# Shaping a minibinder against dihydrofolate reductase

The target is dihydrofolate reductase from Pseudonocardiaceae.

Target sequence: MTGPIRLYMTMSLDGFVAGPDDRRGQELGRGGGRLFTWLDDRFGDGPSGQVYAEASATGAVIAGRRTYELAGRWGGDHHDGVPIHVLTRHPDDTPPGSVRYFTDVVACVEQARAAAGSRAVMVHGASAAQSLLTAGLLDELELHVVPVLLGAGRRLFGGGGPVELDLVRWLAGRDVLHLRYAVCR

Starting binder sequence: MSDPFNPEDYKEFQEMMREAEKKYPDSGILRFVESLYFLLLYFLFFGSSSSPKSLFNFIYEVLEELLKEDN

The predicted pose of the binder on its target:
Amino acid sequence: MTGPIRLYMTMSLDGFVAGPDDRRGQELGRGGGRLFTWLDDRFGDGPSGQVYAEASATGAVIAGRRTYELAGRWGGDHHDGVPIHVLTRHPDDTPPGSVRYFTDVVACVEQARAAAGSRAVMVHGASAAQSLLTAGLLDELELHVVPVLLGAGRRLFGGGGPVELDLVRWLAGRDVLHLRYAVCR
Amino acid sequence: MSDPFNPEDYKEFQEMMREAEKKYPDSGILRFVESLYFLLLYFLFFGSSSSPKSLFNFIYEVLEELLKEDN
């Protein structure tokens, strides 16, 4: 029994995961901080607390190299010491701790599933999400949609052909909508 | 000691933020504090580590200074 490969991403209503010019020193881009304010409710008994607890219980992490670096390499630990799998075309250093680089998406997912067992695998980042989607290896999307139109920035998805989704869960938190979709195959 | 992963500490932090916003609406110092707060939320979203604790404590100290009476 393996758990799902699930993307967790917060985004604006108009589909941006960061404001324009996101970079080291401006990790959120211009205006991007608004995307994360729903985390103020992460300790509550409502939907945002439920979603945060579920994300914290995932058994492995997959992220793209950009996300990994912009997150400050998570200070060595994303949550609870679970293994971190970084997709990169350039495995040009030795990452700390239990972090592993992968150039091959299939191998990355195989290792992440093995580490997670029956728990879900958390995917962070737009490039990792697109790579897994293109390979047919992304099972679910958990989107935290914040009521803001950013107007510009980094899109979660773009340039691909249409992909059908089934809405499997909808949770309305304070000032955020948590949507879970299954990816149709 | 202040810990963003302890609910009581985070509740106190939220109260301090609200109090500072009332006391110093639209101030440049509060906007600086808000930018650090958003960075904290970013790190909390992408994972827990010791780094958010250090940032949280720094913000907490700045808020304590802002809320001191300056008479």
């Amino acid at each position: 029994m393996t758990g799902p490969i699930r993307l967790y991403m917060t985004m604006s209503l108009d589909g941006f995961v960061a404001g324009p010019d996101d970079r080291r020193g401006q990790e959120l881009g211009r205006g991007g901080g608004r995307l994360f304010t729903w985390l103020d409710d992460r300790f509550g008994d409502g939907p945002s607390g439920q979603v945060y607890a579920e994300a914290s219980a995932t058994g492995a992490v997959i992220a793209g190299r950009r996300t990994y670096e912009l997150a400050g390499r998570w200070g060595g630990d994303h949550h609870d010491g679970v293994p971190i799998h970084v997709l990169t075309r350039h495995p040009d250093d030795t990452p700390p701790g239990s972090v592993r680089y992968f150039t091959d998406v299939v191998a990355c997912v195989e290792q992440a599933r093995a580490a997670a067992g029956s728990r879900a695998v958390m995917v962070h980042g737009a490039s990792a999400a697109q790579s897994l989607l293109t390979a047919g290896l992304l099972d679910e999307l958990e989107l935290h949609v914040v009521p803001v139109l950013l107007g510009a920035g980094r899109r979660l998805f773009g340039g691909g052909g249409p992909v059908e989704l089934d809405l499997v869960r909808w949770l309305a938190g304070r000032d955020v909508l948590h949507l879970r979709y299954a990816v149709c195959r | 000691m202040s810990d963003p992963f302890n609910p009581e500490d985070y509740k106190e932090f939220q109260e301090m933020m609200r109090e500072a916003e009332k006391k110093y609406p639209d101030s440049g110092i509060l906007r600086f504090v808000e930018s650090l707060y958003f960075l904290l939320l970013y790190f909390l979203f992408f994972g827990s580590s010791s780094s958010p604790k250090s940032l949280f404590n720094f913000i907490y100290e700045v808020l304590e200074e802002l809320l001191k009476e300056d008479n």

Every structure here is a prediction, and every effect on binding comes from a computed interface score rather than a measurement.

## F38A and F46V

What happens when two binder phenylalanines shrink through F38A and F46V? The variant is a poorer predicted binder, so the starting sequence remains the working design.

Binder F38 rests against target G33 and T37, while binder F46 nestles among target F36, T67, W74 and H124. After the swaps, the binder cannot be placed reliably. Lost aromatic surface is a likely cause, though the two effects cannot be separated.

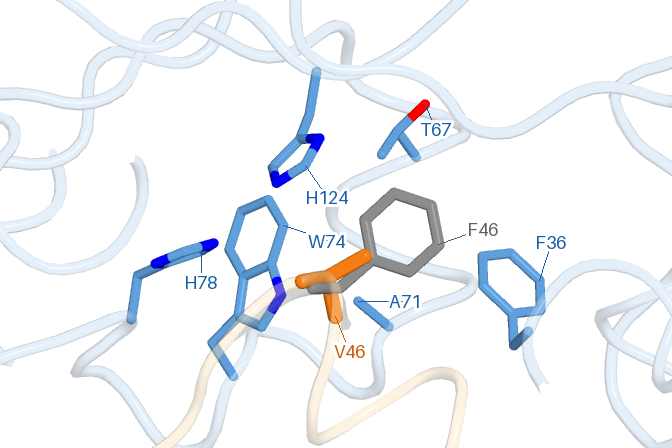
F46V near target F36, T67, W74 and H124, with the old side chain gray, the new one orange and target residues blue. The close-ups each come from a single predicted structure, whose polar contacts are dashed; the text follows the consensus of the predictions, so the two can differ.

## S2K and L44I

How does the binder fare with S2K in a loop and L44I in its second helix? The modelled interaction gets stronger, and both swaps are kept.

Binder L44 only grazes target L39, R42 and Y52, whereas isoleucine settles against R42 and Y52. Branching closer to the backbone may fit this surface better. Binder position 2 makes no lasting contact either way, although its contribution cannot be excluded.

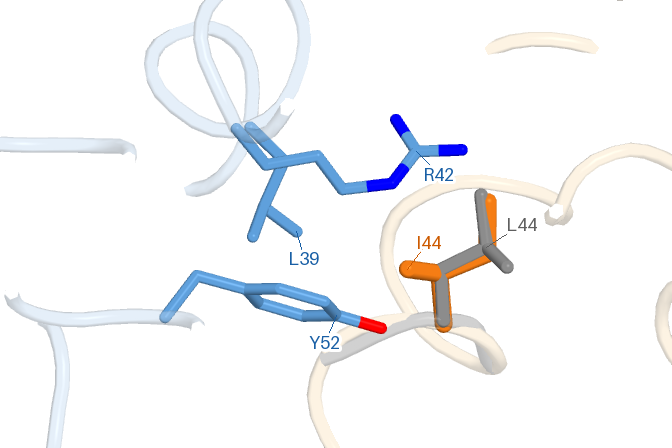
L44I beside target L39, R42 and Y52.

## Y42F, S49K and S51P

What comes of combining Y42F with S49K and S51P? The set is expected to enhance affinity and joins the working design.

Without its hydroxyl, binder residue 42 still meets target L28, F36 and L70, a nonpolar patch that plausibly suits phenylalanine, though contact with target E27 drops away here. In the third helix, binder residue 49 still skims target D77 and H78, and residue 51 stays off the interface. Binder S48 gains a hydrogen bond to the backbone of target A71, while binder F46 loses its packing against target W74. No swap can claim the gain alone.

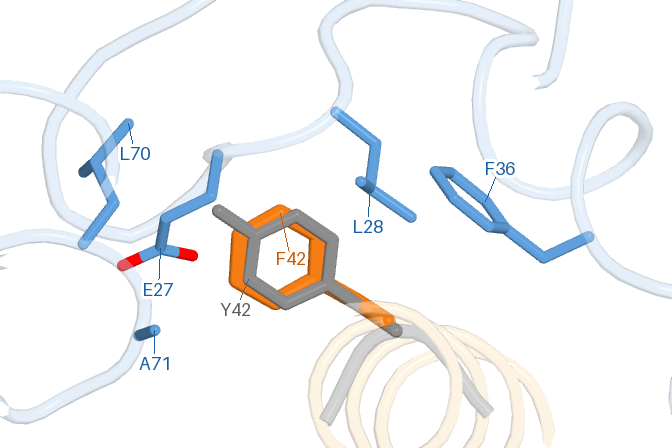
Y42F among target E27, L28, F36 and L70.

## Q14E and Y37F

What if another tyrosine loses its hydroxyl, in Y37F, alongside Q14E? This variant is far inferior by the score and is discarded.

Binder Y37 hydrogen-bonds to target D40, and binder Q14 lies at the edge of that same aspartate. The variant yields no dependable bound structure. Phenylalanine cannot donate the bond, and glutamate brings a negative charge toward an acidic residue, so either swap could hurt.

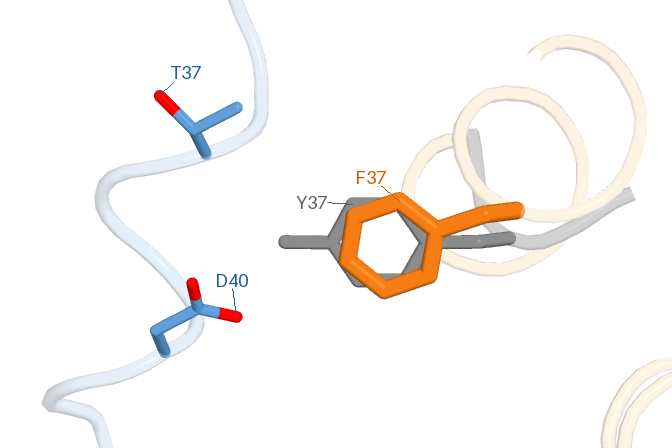
Y37F next to target T37 and D40.

## F5Y and L41I

How do the chemically conservative swaps F5Y and L41I play out? The modelled interaction gets much weaker, and neither is kept.

Binder L41 fits against target F36, T37 and L39, while binder F5 merely brushes target F43 and Y52. With no trustworthy model of the new complex, the cause is uncertain, but the closely fitted position 41 may depend on leucine's shape.

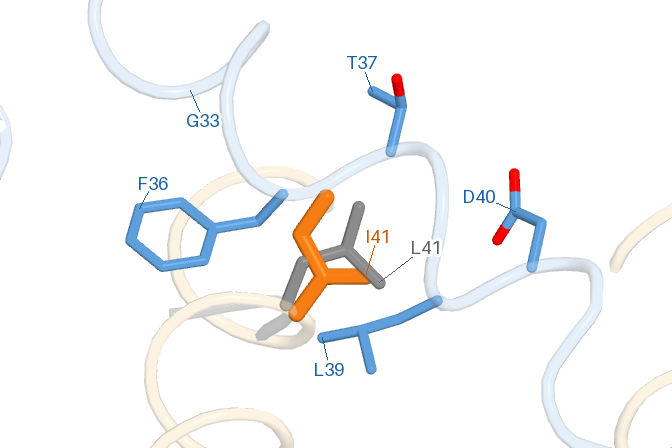
L41I facing target F36, T37 and L39.

## F38A, G47R and S48A

Where does the balance fall with F38A, G47R and S48A? The combination is computed to be unfavorable, leaving the working design unchanged.

The new arginine reaches target Y52 and H78 and hydrogen-bonds to target S56, and binder K49 picks up target W74 and D77. However, binder A38 no longer reaches target T37, and binder A48 cannot keep serine's bond to the backbone of target A71. Binder F43 also leaves A71, and binder F46 loses its backbone bond to target H78. These losses appear to outweigh the gains.

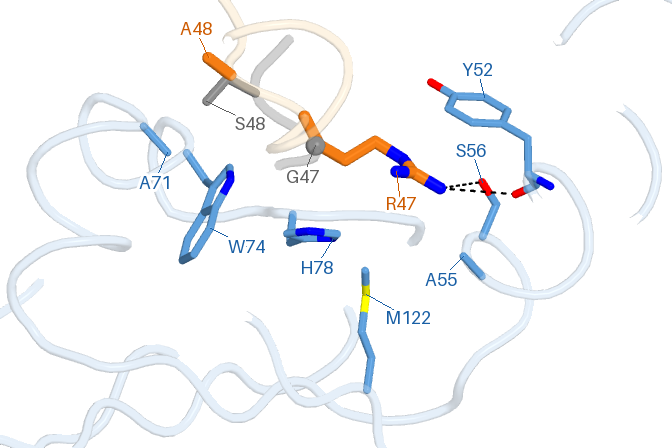
G47R and S48A with target Y52, S56, A71, W74 and H78.

## Q14D, L39M and F42M

What do Q14D, L39M and F42M do together? They are expected to reduce affinity and are set aside.

Binder M42 meets the same target L28, F36 and L70 as the ring did, and binder residue 39 stays at the fringe of target E27. Binder residue 14 loses its faint contact with target D40, while binder F46 gains target L70. The contacts do not clearly explain the decline; methionine's flexibility or repulsion between the aspartates might contribute.

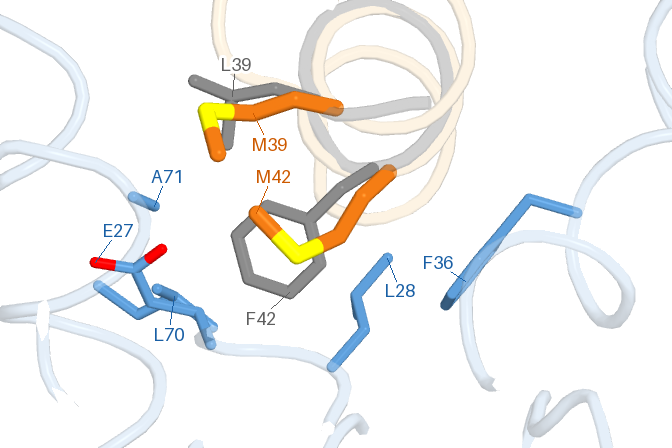
F42M and L39M near target E27, L28, F36 and L70.

## F5N and F38Y

What follows when two binder phenylalanines turn more polar through F5N and F38Y? The result is a better predicted binder, which becomes the working design.

Binder Y38 preserves the ring's contacts with target G33 and T37, and binder N5 sits loosely by target R42, F43 and Y52. No new hydrogen bond appears to account for the gain. Polar groups may simply suit these positions if they are partly exposed to water.

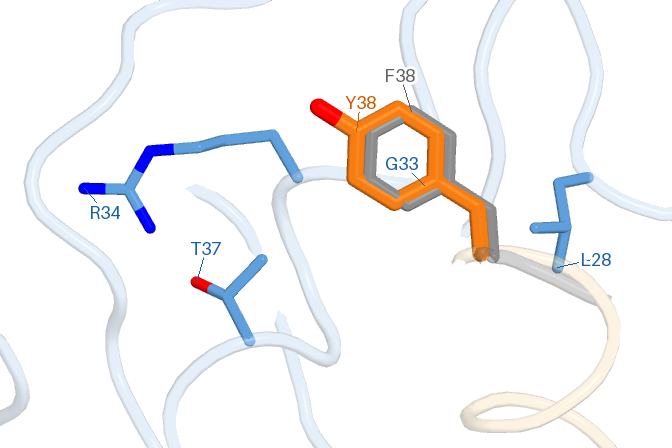
F38Y alongside target L28, G33, R34 and T37.

## Y10F and S48A

What is the effect of removing two hydroxyls with Y10F and S48A? The modelled interaction gets weaker, so both swaps are dropped.

Binder F10 still lies against target D40, R42 and F43 but lacks tyrosine's hydrogen bond to D40. Binder A48 gives up the bond to the backbone of target A71, and binder L41 loses target T37. New hydrogen bonds from binder Q14 to target D40 and from binder F45 to target H124, each involving backbone, apparently do not compensate.

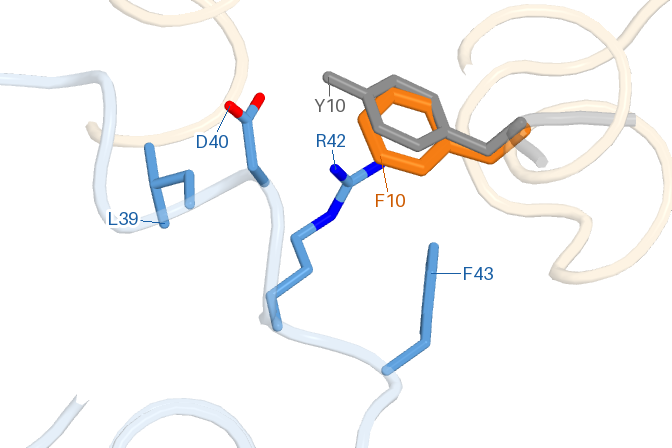
Y10F against target D40, R42 and F43.

## Y10F, F46Y and S48A

And if F46Y accompanies Y10F and S48A? The variant is a far poorer predicted binder than the working design and is not adopted.

The hydrogen bonds from binder positions 10 and 48 vanish again. Binder Y46 retains contact with target F36, T67 and H124, along with backbone bonds to target W74 and H78. Since only F46Y distinguishes this variant from the previous one, it seems responsible for the steeper fall. The contacts do not show why, but burying a hydroxyl without a partner is often costly.

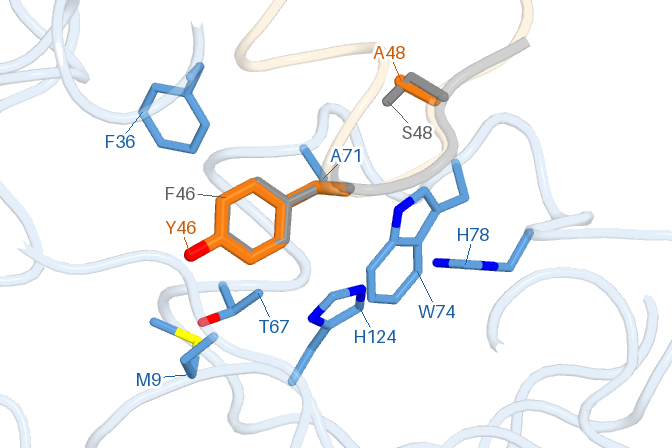
F46Y and S48A amid target F36, T67, A71, W74 and H124.

## N5S and L41F

How does the interface respond to N5S and L41F? The pair is computed to be strongly unfavorable, and the working design stands.

Binder N5 is peripheral, whereas binder L41 is seated against target F36, T37 and L39. No convincing bound arrangement emerges for the variant. Both isoleucine and phenylalanine at position 41 now coincide with large losses, suggesting a site shaped for leucine, though each came with a swap at position 5.

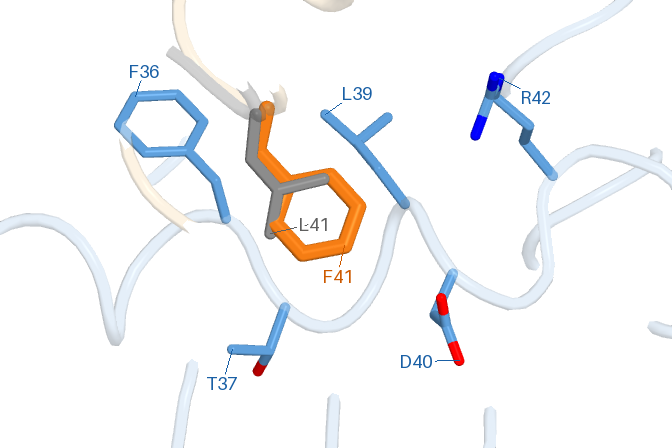
L41F by target F36, T37, L39 and D40.

## F43M and F45Y

What about F43M and F45Y in the binder's second helix? They are expected to reduce affinity sharply and are left behind.

Binder F45 is surrounded by target M9, T10, F36, W38, L39, H124 and H144. Tyrosine adds hydrogen bonds to the backbone of target Y8 and T10 but loses W38 and H144. Meanwhile, target A71 loses both its contact with binder residue 43 and its bond to binder S48. Either swap may disturb the fit more than the new bonds repay.

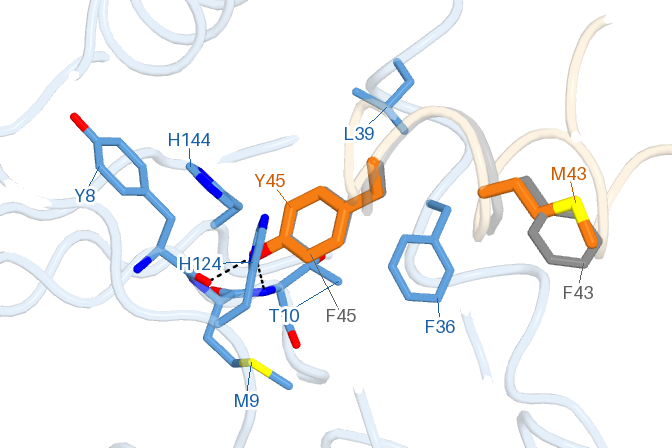
F45Y and F43M with target Y8, T10, F36, H124 and H144.

## D3E and P52A

What difference do D3E and P52A make? The variant is superior by the score, and both swaps carry forward.

Neither binder position touches the target consistently, before or after. Binder S48 does gain a hydrogen bond to target W74. Replacing proline in the third helix might let the nearby loop settle differently, but that is an inference, and D3E may also matter.

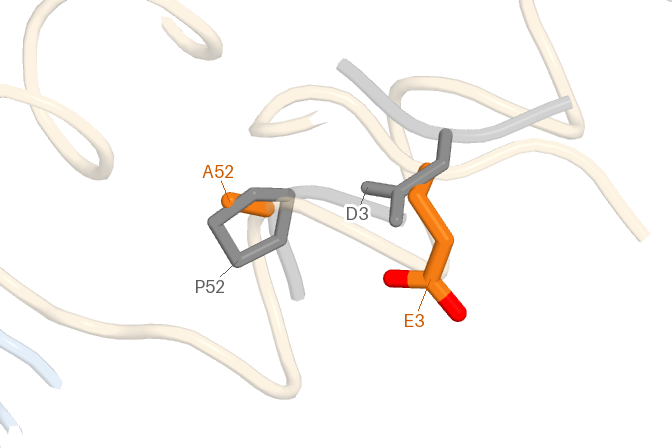
D3E and P52A, with no target residue near enough to be drawn.

## P7V, F43W and F46T

How do P7V, F43W and F46T work out? The modelled interaction becomes far weaker, and none is retained.

Binder V7 keeps proline's contact with target F43. Binder W43, despite its size, only skims target L70 and A71. Binder T46 meets target A71 and W74 but abandons the ring's partners, target M9, F36, T67 and H124, and the backbone bond to target H78. Binder F42 also loses target E27. Emptying the pocket around position 46 is a plausible cause, consistent with the variant containing F46V.

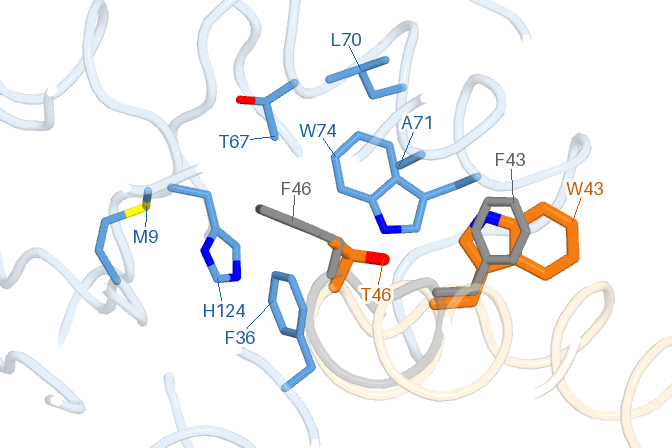
F46T and F43W near target M9, F36, T67, A71 and H124.

## R31K and Y38L

What results from pairing R31K with Y38L? The variant is inferior by the score, so the working design keeps R31 and Y38.

Binder position 31 has no persistent target partner in either form. Binder L38 touches target G33 but misses T37, as alanine did, although binder L39 gains target L28. An aromatic ring at position 38 seems better able to span G33 and T37.

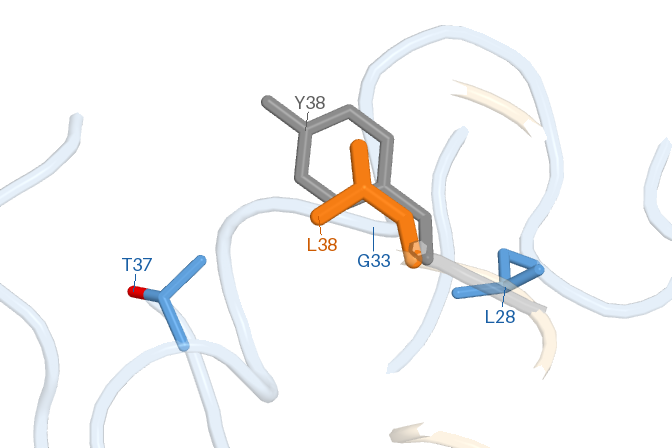
Y38L beside target L28, G33 and T37.

## The final design

The best design overall carries S2K, D3E, F5N, F38Y, Y42F, L44I, S49K, S51P and P52A, and is a far better predicted binder than the start.

Final binder sequence: MKEPNNPEDYKEFQEMMREAEKKYPDSGILRFVESLYYLLLFFIFFGSKSPAKSLFNFIYEVLEELLKEDN

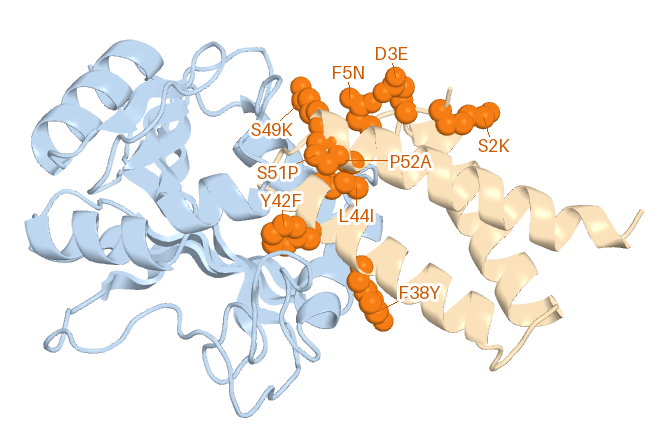
The final complex, with the target pale blue, the binder pale orange and side chains that differ from the start as orange spheres.

## What this target wants from a binder

The predictions favor a nonpolar core on the binder's second helix: leucine at 41, phenylalanines at 42, 43, 45 and 46, and isoleucine at 44. Binder L41, F42, F45 and F46 converge on target F36. An aromatic ring at binder position 38, tyrosine in the best design, covers target G33 and T37.

Around that core, they favor hydroxyls with partners. Binder Y10 and Y37 hydrogen-bond to target D40, and binder S48 bonds to target W74 and the backbone of A71. Binder P4 and P7 extend the interface to target R42 and F43.

The predictions argue against removing those hydroxyls, reshaping binder L41, shrinking the rings at 38 or 46, or placing tyrosine at 45 or 46. Acidic residues at binder position 14, near target D40, also appear only in poorer variants. Because the swaps come in groups, most of these preferences are inferred from patterns rather than established one position at a time.